Scientist: The target is dihydrodipicolinate reductase from Ruegeria: MRRFALILAAVPTWAMADGFMPLFGDEIRAALAGRELVYEGGARQSFDASGGTVYVTDRPSQGRWSLRGDLFCSLWPPSDLWACYTVASDGERVRFVGQGGDITDGTYAQ

The starting binder is an antibody Fv: VH: EVQLVQSGAEVKKPGESLKISCKGSGYTSTGRFIGWVRQMPGKGLEWMGIILPSLGVTRYSPSFQGQVTISADKSITTAYLQWSSLKASDTAMYYCARMGNPPKIKNAHWGQGTLVTVSS VL: DIVMTQTPLSSPVTLGQPASISCRSSQSLLRSNGKNLLYWLQQRPGQPPRLLIYEASNRLSGVPDRFSGSGAGTDFTLKISRVEAEDVGVYYCMQGLQMPLTFGGGTKVEIK

The predicted pose of the binder on its target:
């Protein structure tokens, strides 16, 4: 149990929902840093390795992102509230699950 | 057509290292999981673990955690199973399988197997 | 881990006679979508495993209709209505509900 406690949530209960594997810690960074996602409706989001993120519809919005343990969190001025999500992937898509259970899926841009 | 071609049979001594491979062809997506299955002589099948090659994310079955390393090189569509120090009890047939996620397991494809023999 | 228990361990049968293989899981394999995530594999001598039945009862394309799967929850059965020589091998059940995926211990079907 002792070594296991550092990654406990990942090993005994790594159940997959709808073909998405939950990502933890640095796996979330590997899935996002330097990457771009395309969302339903055509919006795009890029994630800079230094913590910047840009969300583009007909115009860009600038925000920040960071990891808090096993959560992806983002901040969108003028709001000063960080919103946090669990993250999963199937290798082609990334799923963000909000605290209320809301799901947002993005596909990696080519 | 999807194919998984594994590296050839190996005869090794205890304490030696080994890395066996599973090369895929006939598909364009690296977003599917690659799993490794052990079959000891005269015994059944055991899942060892899986990898999502696009992200390099691995998950091991508990009895194999820390015993082997699963890795992938997505640029050549190849997954690997690796031991740093083989034991006689590692003598087995090893299969790779390309799997869809549940419930899509029906699209699984299997490699031909790699026989690993470890004896003094 | 979900434990999968198969019986019998060996099933010697006369050509043309039926065979029946049981698989029990330590917990229900019923997913919220109404599907039982139970799979039957065949391993002929000297060959890798291949899938026969997915989601308890669905035959994969190209699998003869003499193979049928049934069951739900924790109890599942594979039947071969008339065993042919090419059916010799070991049959495994496997659960796909949670990782790690787990297999039953196998059932050897052989001609007596």

Where do they meet?

Colleague: Mostly along a target loop running through Trp14, Met16, Asp18 and Met21, with a helix carrying Glu27 and another loop around Gly91 completing the site. All structures and binding effects here are computed predictions, not measurements. Binder residues are labelled heavy or light and numbered sequentially along each chain; unlabelled residues are the target's.

Scientist: Is heavy Ser54→Asp likely to be harmful to binding?

Colleague: No, it is predicted to be neutral. Heavy Ser54, in CDR-H2, rests against Gly91 and hydrogen-bonds to its backbone, whereas aspartate only grazes it. Heavy Leu52 also loses contact with Asp90, while light Gln98 settles against Ala15. The hydrogen bond seems dispensable, and the starting design remains the baseline.

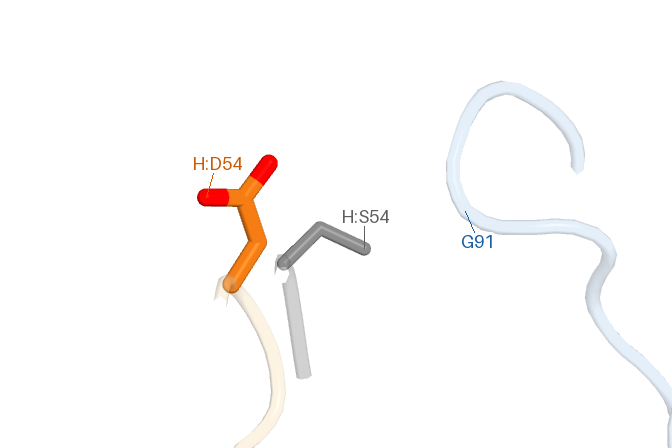
Heavy Ser54→Asp beside target Gly91, with the old side chain gray, the new one orange and the target blue. Only one of the repeated predictions is pictured each time, with dashes for its possible hydrogen bonds; the description keeps to bonds found in a majority of the models.

Scientist: Tell me plainly whether heavy Ile50→Tyr with heavy Arg59→Phe helps or harms binding.

Colleague: It harms predicted binding greatly. Heavy Ile50 only brushes Met21, but heavy Arg59, also in CDR-H2, lies against Trp14 and Met21, hydrogen-bonds to the Pro22 backbone and forms a salt bridge with Glu27. Phenylalanine can make neither polar interaction. The variant has no reliable docked arrangement, and either mutation could be responsible.

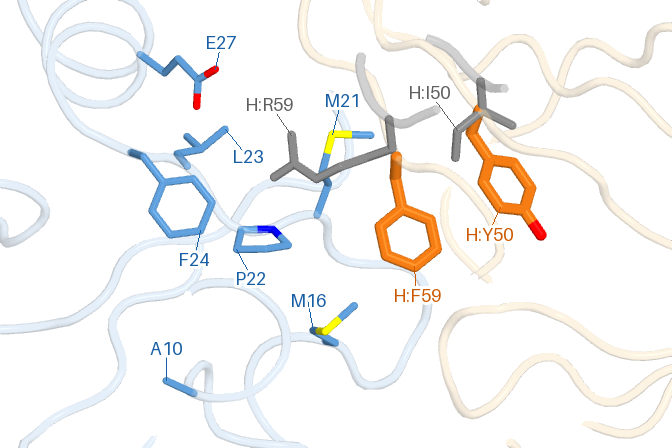
Heavy Arg59→Phe and Ile50→Tyr near target Met21, Pro22 and Glu27.

Scientist: Would heavy Leu52→Asn with light Met99→Phe compromise the binder's hold?

Colleague: Yes, severely, according to the prediction. Heavy Leu52 in CDR-H2 sits against Asp90 and Gly91, and light Met99 in CDR-L3 against Trp14 and Met16. One mutation makes a nonpolar contact polar, and the other replaces a flexible chain with a rigid ring. Neither new residue can be placed confidently, so the cause stays open.

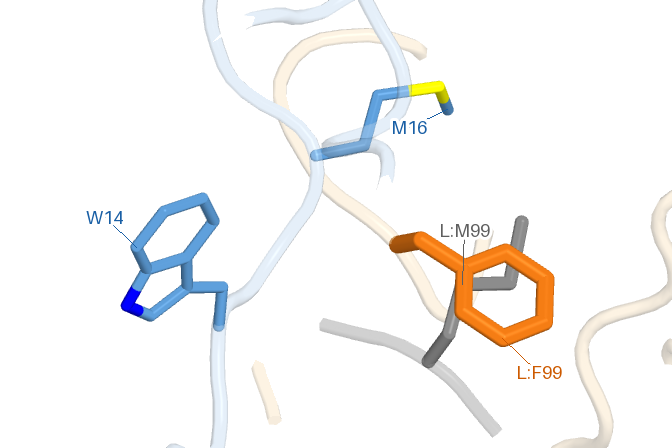
Light Met99→Phe beside target Trp14 and Met16.

Scientist: What does heavy Val57→Ile with light Gln98→Met do to binding?

Colleague: It weakens predicted binding. Heavy Val57 in CDR-H2 fits against Leu23 and Glu27, while light Gln98 in CDR-L3 scarcely reaches Ala15. Isoleucine may crowd its neighbours, or methionine may suit the interface's edge less well than polar glutamine, but the modelled complex is too uncertain to tell.

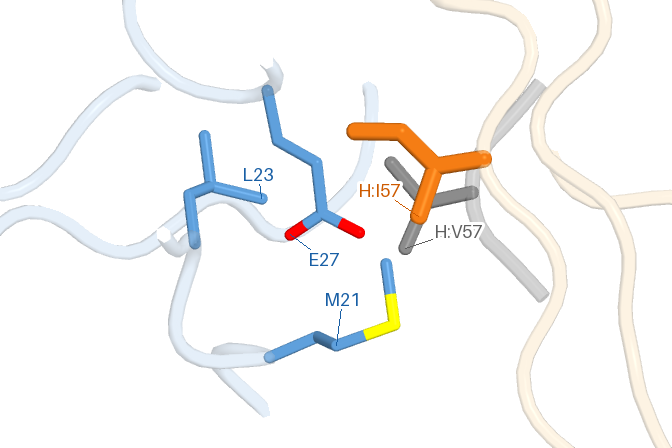
Heavy Val57→Ile near target Met21, Leu23 and Glu27.

Scientist: After heavy Ser29→Tyr and heavy Arg59→Tyr, does the antibody bind more or less avidly?

Colleague: Far less avidly, the prediction suggests. Heavy Ser29 in CDR-H1 makes only glancing contact with Glu92, so it has little to lose, although a ring there could clash. I suspect the missing charge opposite Glu27, but there is no dependable structure to check.

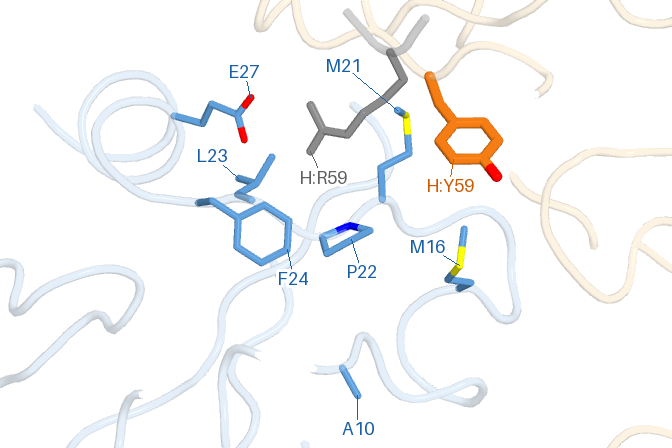
Heavy Arg59→Tyr near target Met21, Pro22 and Glu27.

Scientist: Is heavy Arg59→Ile alone likely to be harmful?

Colleague: Yes, it is predicted to be very harmful. Isoleucine is short, branched and uncharged, so it cannot replace the salt bridge to Glu27 or the hydrogen bond to Pro22, and no convincing complex emerges. This variant isolates the position, and suggests that nonpolar packing alone is insufficient there.

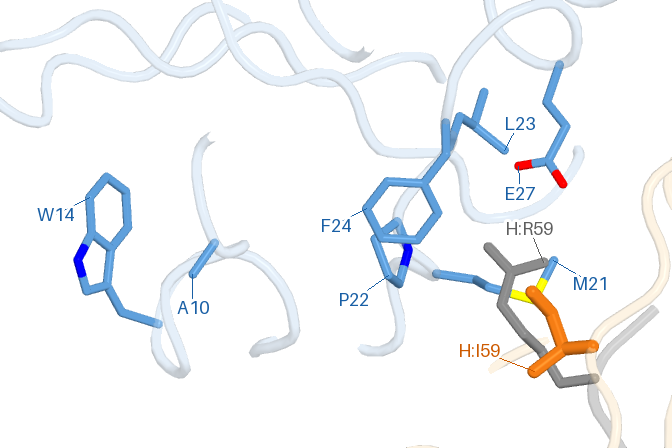
Heavy Arg59→Ile among target Trp14, Met21, Pro22 and Glu27.

Scientist: Tell me plainly whether heavy Val57→His together with heavy Arg59→Ile helps or harms.

Colleague: It harms computed binding badly. Histidine puts a polar ring where valine meets Leu23 and Glu27, and the new contacts are unresolved. Losing the arginine is already very costly, so all I can say of histidine is that it offers no rescue.

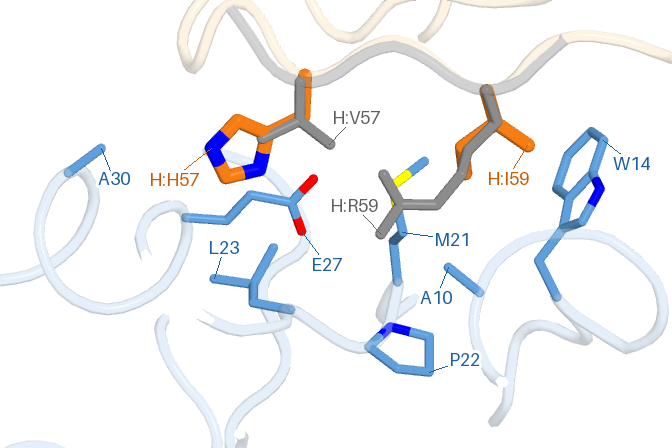
Heavy Arg59→Ile and Val57→His, laid onto the baseline's pose, near target Met21, Leu23, Glu27 and Ala30.

Scientist: Would heavy Arg59→Tyr with light Arg31→Lys compromise the hold?

Colleague: Yes, the expected hold is much weaker. Light Arg31 in CDR-L1 forms a salt bridge with Asp18. Lysine keeps the charge for that, whereas tyrosine removes the charge facing Glu27. The heavy mutation is therefore the likelier cause, though the variant cannot be positioned reliably.

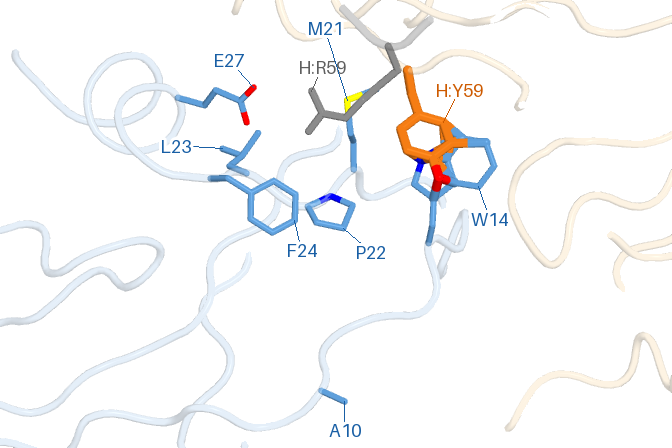
Heavy Arg59→Tyr near target Trp14, Pro22 and Glu27.

Scientist: What does heavy Ser54→Pro with heavy Arg59→Tyr do to binding?

Colleague: It sharply weakens modelled binding. Proline removes the hydroxyl that bonds to Gly91 and constrains the CDR-H2 backbone. With no trustworthy placement, its effect cannot be separated from the loss of the arginine.

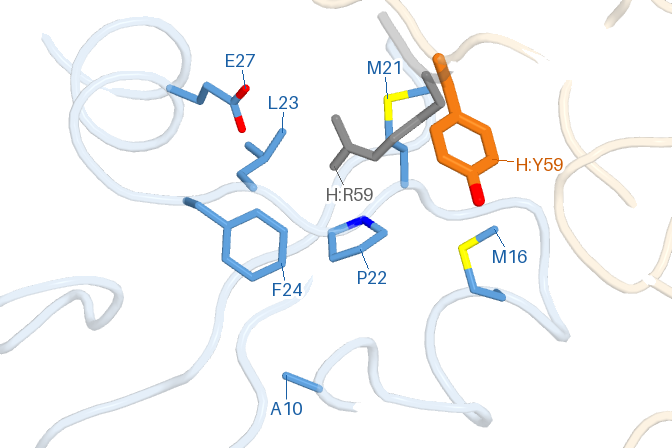
Heavy Arg59→Tyr beside target Met21, Phe24 and Glu27.

Scientist: After heavy Ile50→Val and heavy Arg59→Phe, is binding more or less avid?

Colleague: Much less avid, by prediction. The bound arrangement is again uncertain. Whether heavy position 50 grows or shrinks beside Met21, the result is similar, which points toward the shared replacement of arginine by phenylalanine. The baseline is still the starting design.

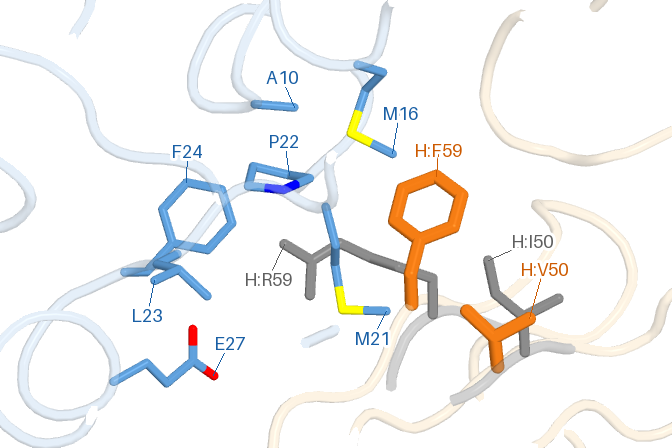
Heavy Arg59→Phe and Ile50→Val near target Met21, Pro22 and Glu27.

Scientist: Is heavy Asn101→Leu likely to be harmful to binding?

Colleague: No, it is predicted to be highly beneficial. In CDR-H3, the asparagine rests on Gly19; leucine keeps that contact and also reaches Met21. Heavy Pro102 gains a backbone hydrogen bond with Gly19, although heavy Phe33 parts from Met16. A nonpolar side chain of similar size probably suits the methionine better and helps seat the loop. This variant becomes the baseline.

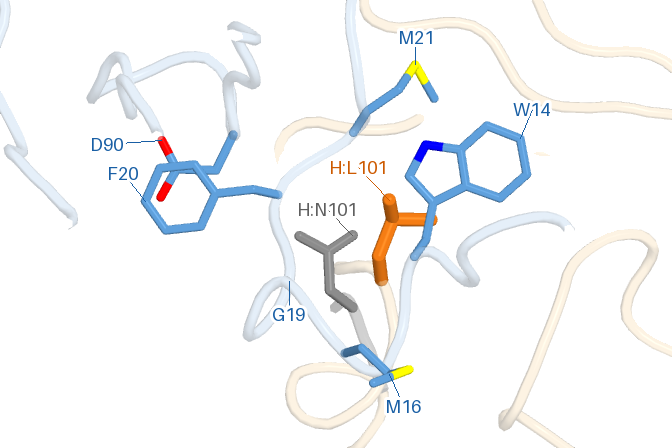
Heavy Asn101→Leu among target Trp14, Met16, Gly19 and Met21.

Scientist: Tell me plainly whether heavy Pro102→Gly with heavy Pro103→Val helps or harms.

Colleague: It helps predicted binding. At heavy position 102, the backbone hydrogen bond moves from Gly19 to Met16. Heavy Val103 keeps proline's contact with Asp18 and adds a backbone hydrogen bond with Ala17. Elsewhere, heavy Lys104 gains a salt bridge with Asp90, and light Leu37 meets Ala17.

Proline restricts the backbone and lacks an amide hydrogen, so replacing the pair plausibly frees CDR-H3 to lie along the target loop. Neither mutation is tested alone, and both join the baseline.

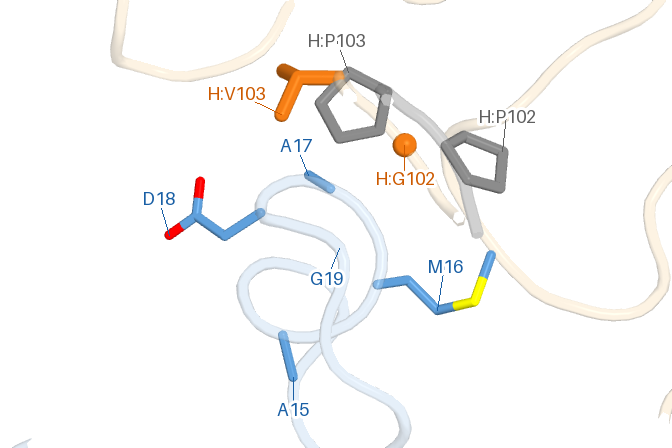
Heavy Pro102→Gly and Pro103→Val beside target Met16, Ala17, Asp18 and Gly19.

Scientist: Would heavy Val57→Phe with light Gln98→Lys compromise the hold?

Colleague: Yes, the hold is expected to loosen. In this baseline, heavy Val57 touches Met21, Leu23 and Glu27; phenylalanine gives up Met21 and reaches Ala30 on the helix. Light Gln98 skims Thr13 and Met16, while lysine rests against Thr13. A compact side chain may fit heavy position 57 better, but these contacts do not settle which mutation is costly. Neither is kept.

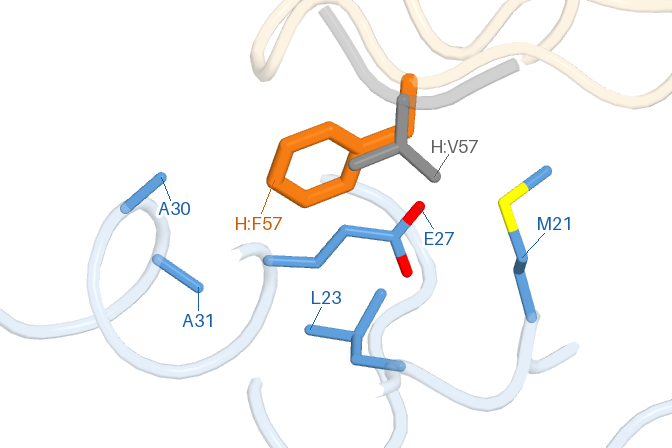
Heavy Val57→Phe near target Met21, Leu23, Glu27 and Ala30.

Scientist: What does heavy Ser54→Gly do to binding?

Colleague: It weakens computed binding. The serine now only grazes Gly91, and glycine makes no consistent contact, a difference that hardly explains the result. Heavy Val57 also loses Met21. Since aspartate is tolerated in the starting design, glycine's flexibility may matter more than the missing hydroxyl, perhaps by unsettling CDR-H2. Serine stays.

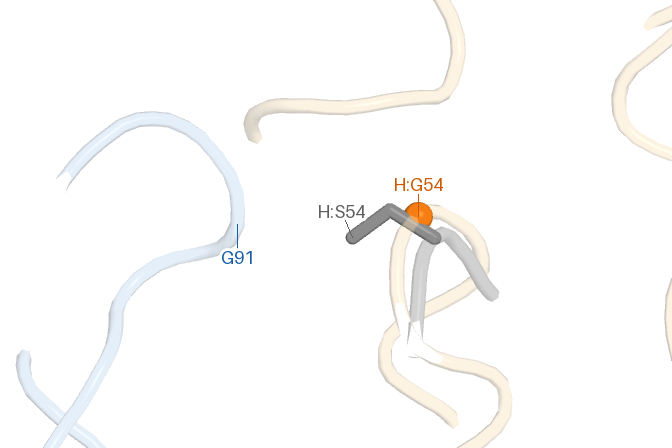
Heavy Ser54→Gly beside target Gly91.

Scientist: After light Arg31→Tyr and light Met99→Phe, does the antibody bind more or less avidly?

Colleague: More avidly, the prediction suggests. Light Tyr31 gives up the salt bridge with Asp18 but lies against that residue and keeps contact with Ala17. Light Phe99 exchanges methionine's contact with Met16 for packing and a backbone hydrogen bond with Trp14. Heavy Lys104 gains Gly19, while heavy Phe33 leaves Asp90, heavy Leu101 leaves Met21 and heavy Gly102 loses its bond to Met16.

Broad aromatic faces may cover this loop well enough to outweigh those losses, though the credit belongs to the pair, and both are kept. Phenylalanine being acceptable here also casts suspicion on heavy Leu52→Asn in the earlier pairing, although the baseline differs.

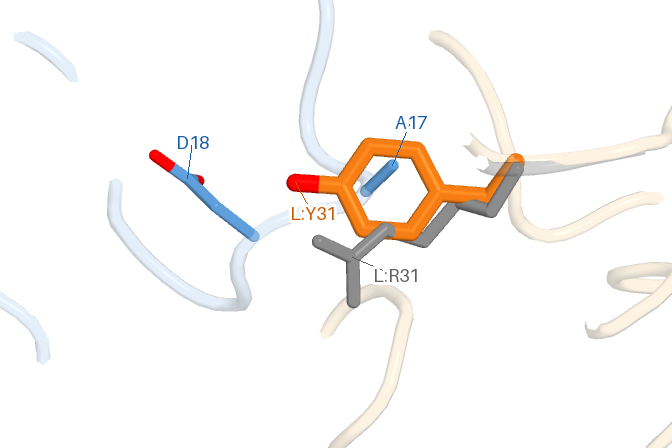
Light Arg31→Tyr beside target Ala17 and Asp18, with the old binder laid onto the new pose.

Scientist: Which design is best overall?

Colleague: That variant, which is predicted to bind far better than the start. It carries heavy Asn101→Leu, Pro102→Gly and Pro103→Val, with light Arg31→Tyr and Met99→Phe.

Its sequence is: VH: EVQLVQSGAEVKKPGESLKISCKGSGYTSTGRFIGWVRQMPGKGLEWMGIILPSLGVTRYSPSFQGQVTISADKSITTAYLQWSSLKASDTAMYYCARMGLGVKIKNAHWGQGTLVTVSS VL: DIVMTQTPLSSPVTLGQPASISCRSSQSLLYSNGKNLLYWLQQRPGQPPRLLIYEASNRLSGVPDRFSGSGAGTDFTLKISRVEAEDVGVYYCMQGLQFPLTFGGGTKVEIK

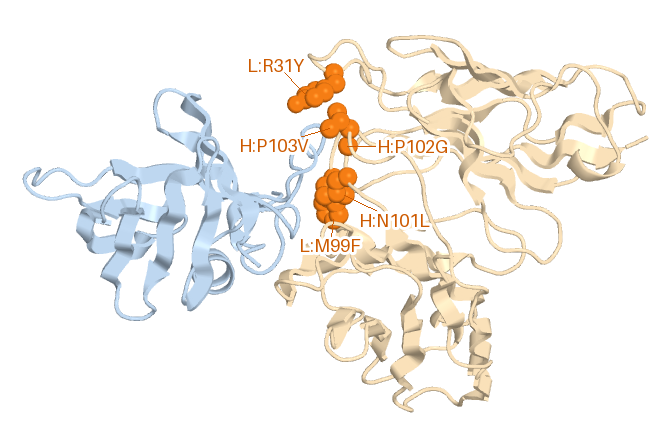
The whole final complex, with the target pale blue, the binder pale orange and side chains that differ from the start as orange spheres.

Scientist: So what does this target want from a binder?

Colleague: The predictions favor arginine at heavy 59, pairing with Glu27 and bonding to the Pro22 backbone, with nonpolar support from heavy Leu52 on the Gly91 loop and compact heavy Val57 against Met21 and Leu23.

Along the target's long loop, they favor leucine at heavy 101, which finally rests on Trp14, Met16 and Gly19. They prefer glycine and valine together at heavy 102 and 103, with the valine's backbone bonding to Ala17 and heavy Lys104 reaching Asp90. They also favor aromatics at light 31 and 99 as a pair, covering Ala17, Asp18 and Trp14.

They argue against replacing heavy Arg59 with an aliphatic or aromatic residue, and against glycine at heavy 54. A polar residue at heavy 52 and extra bulk at heavy 57 also look unfavorable, though that evidence comes only from paired mutations.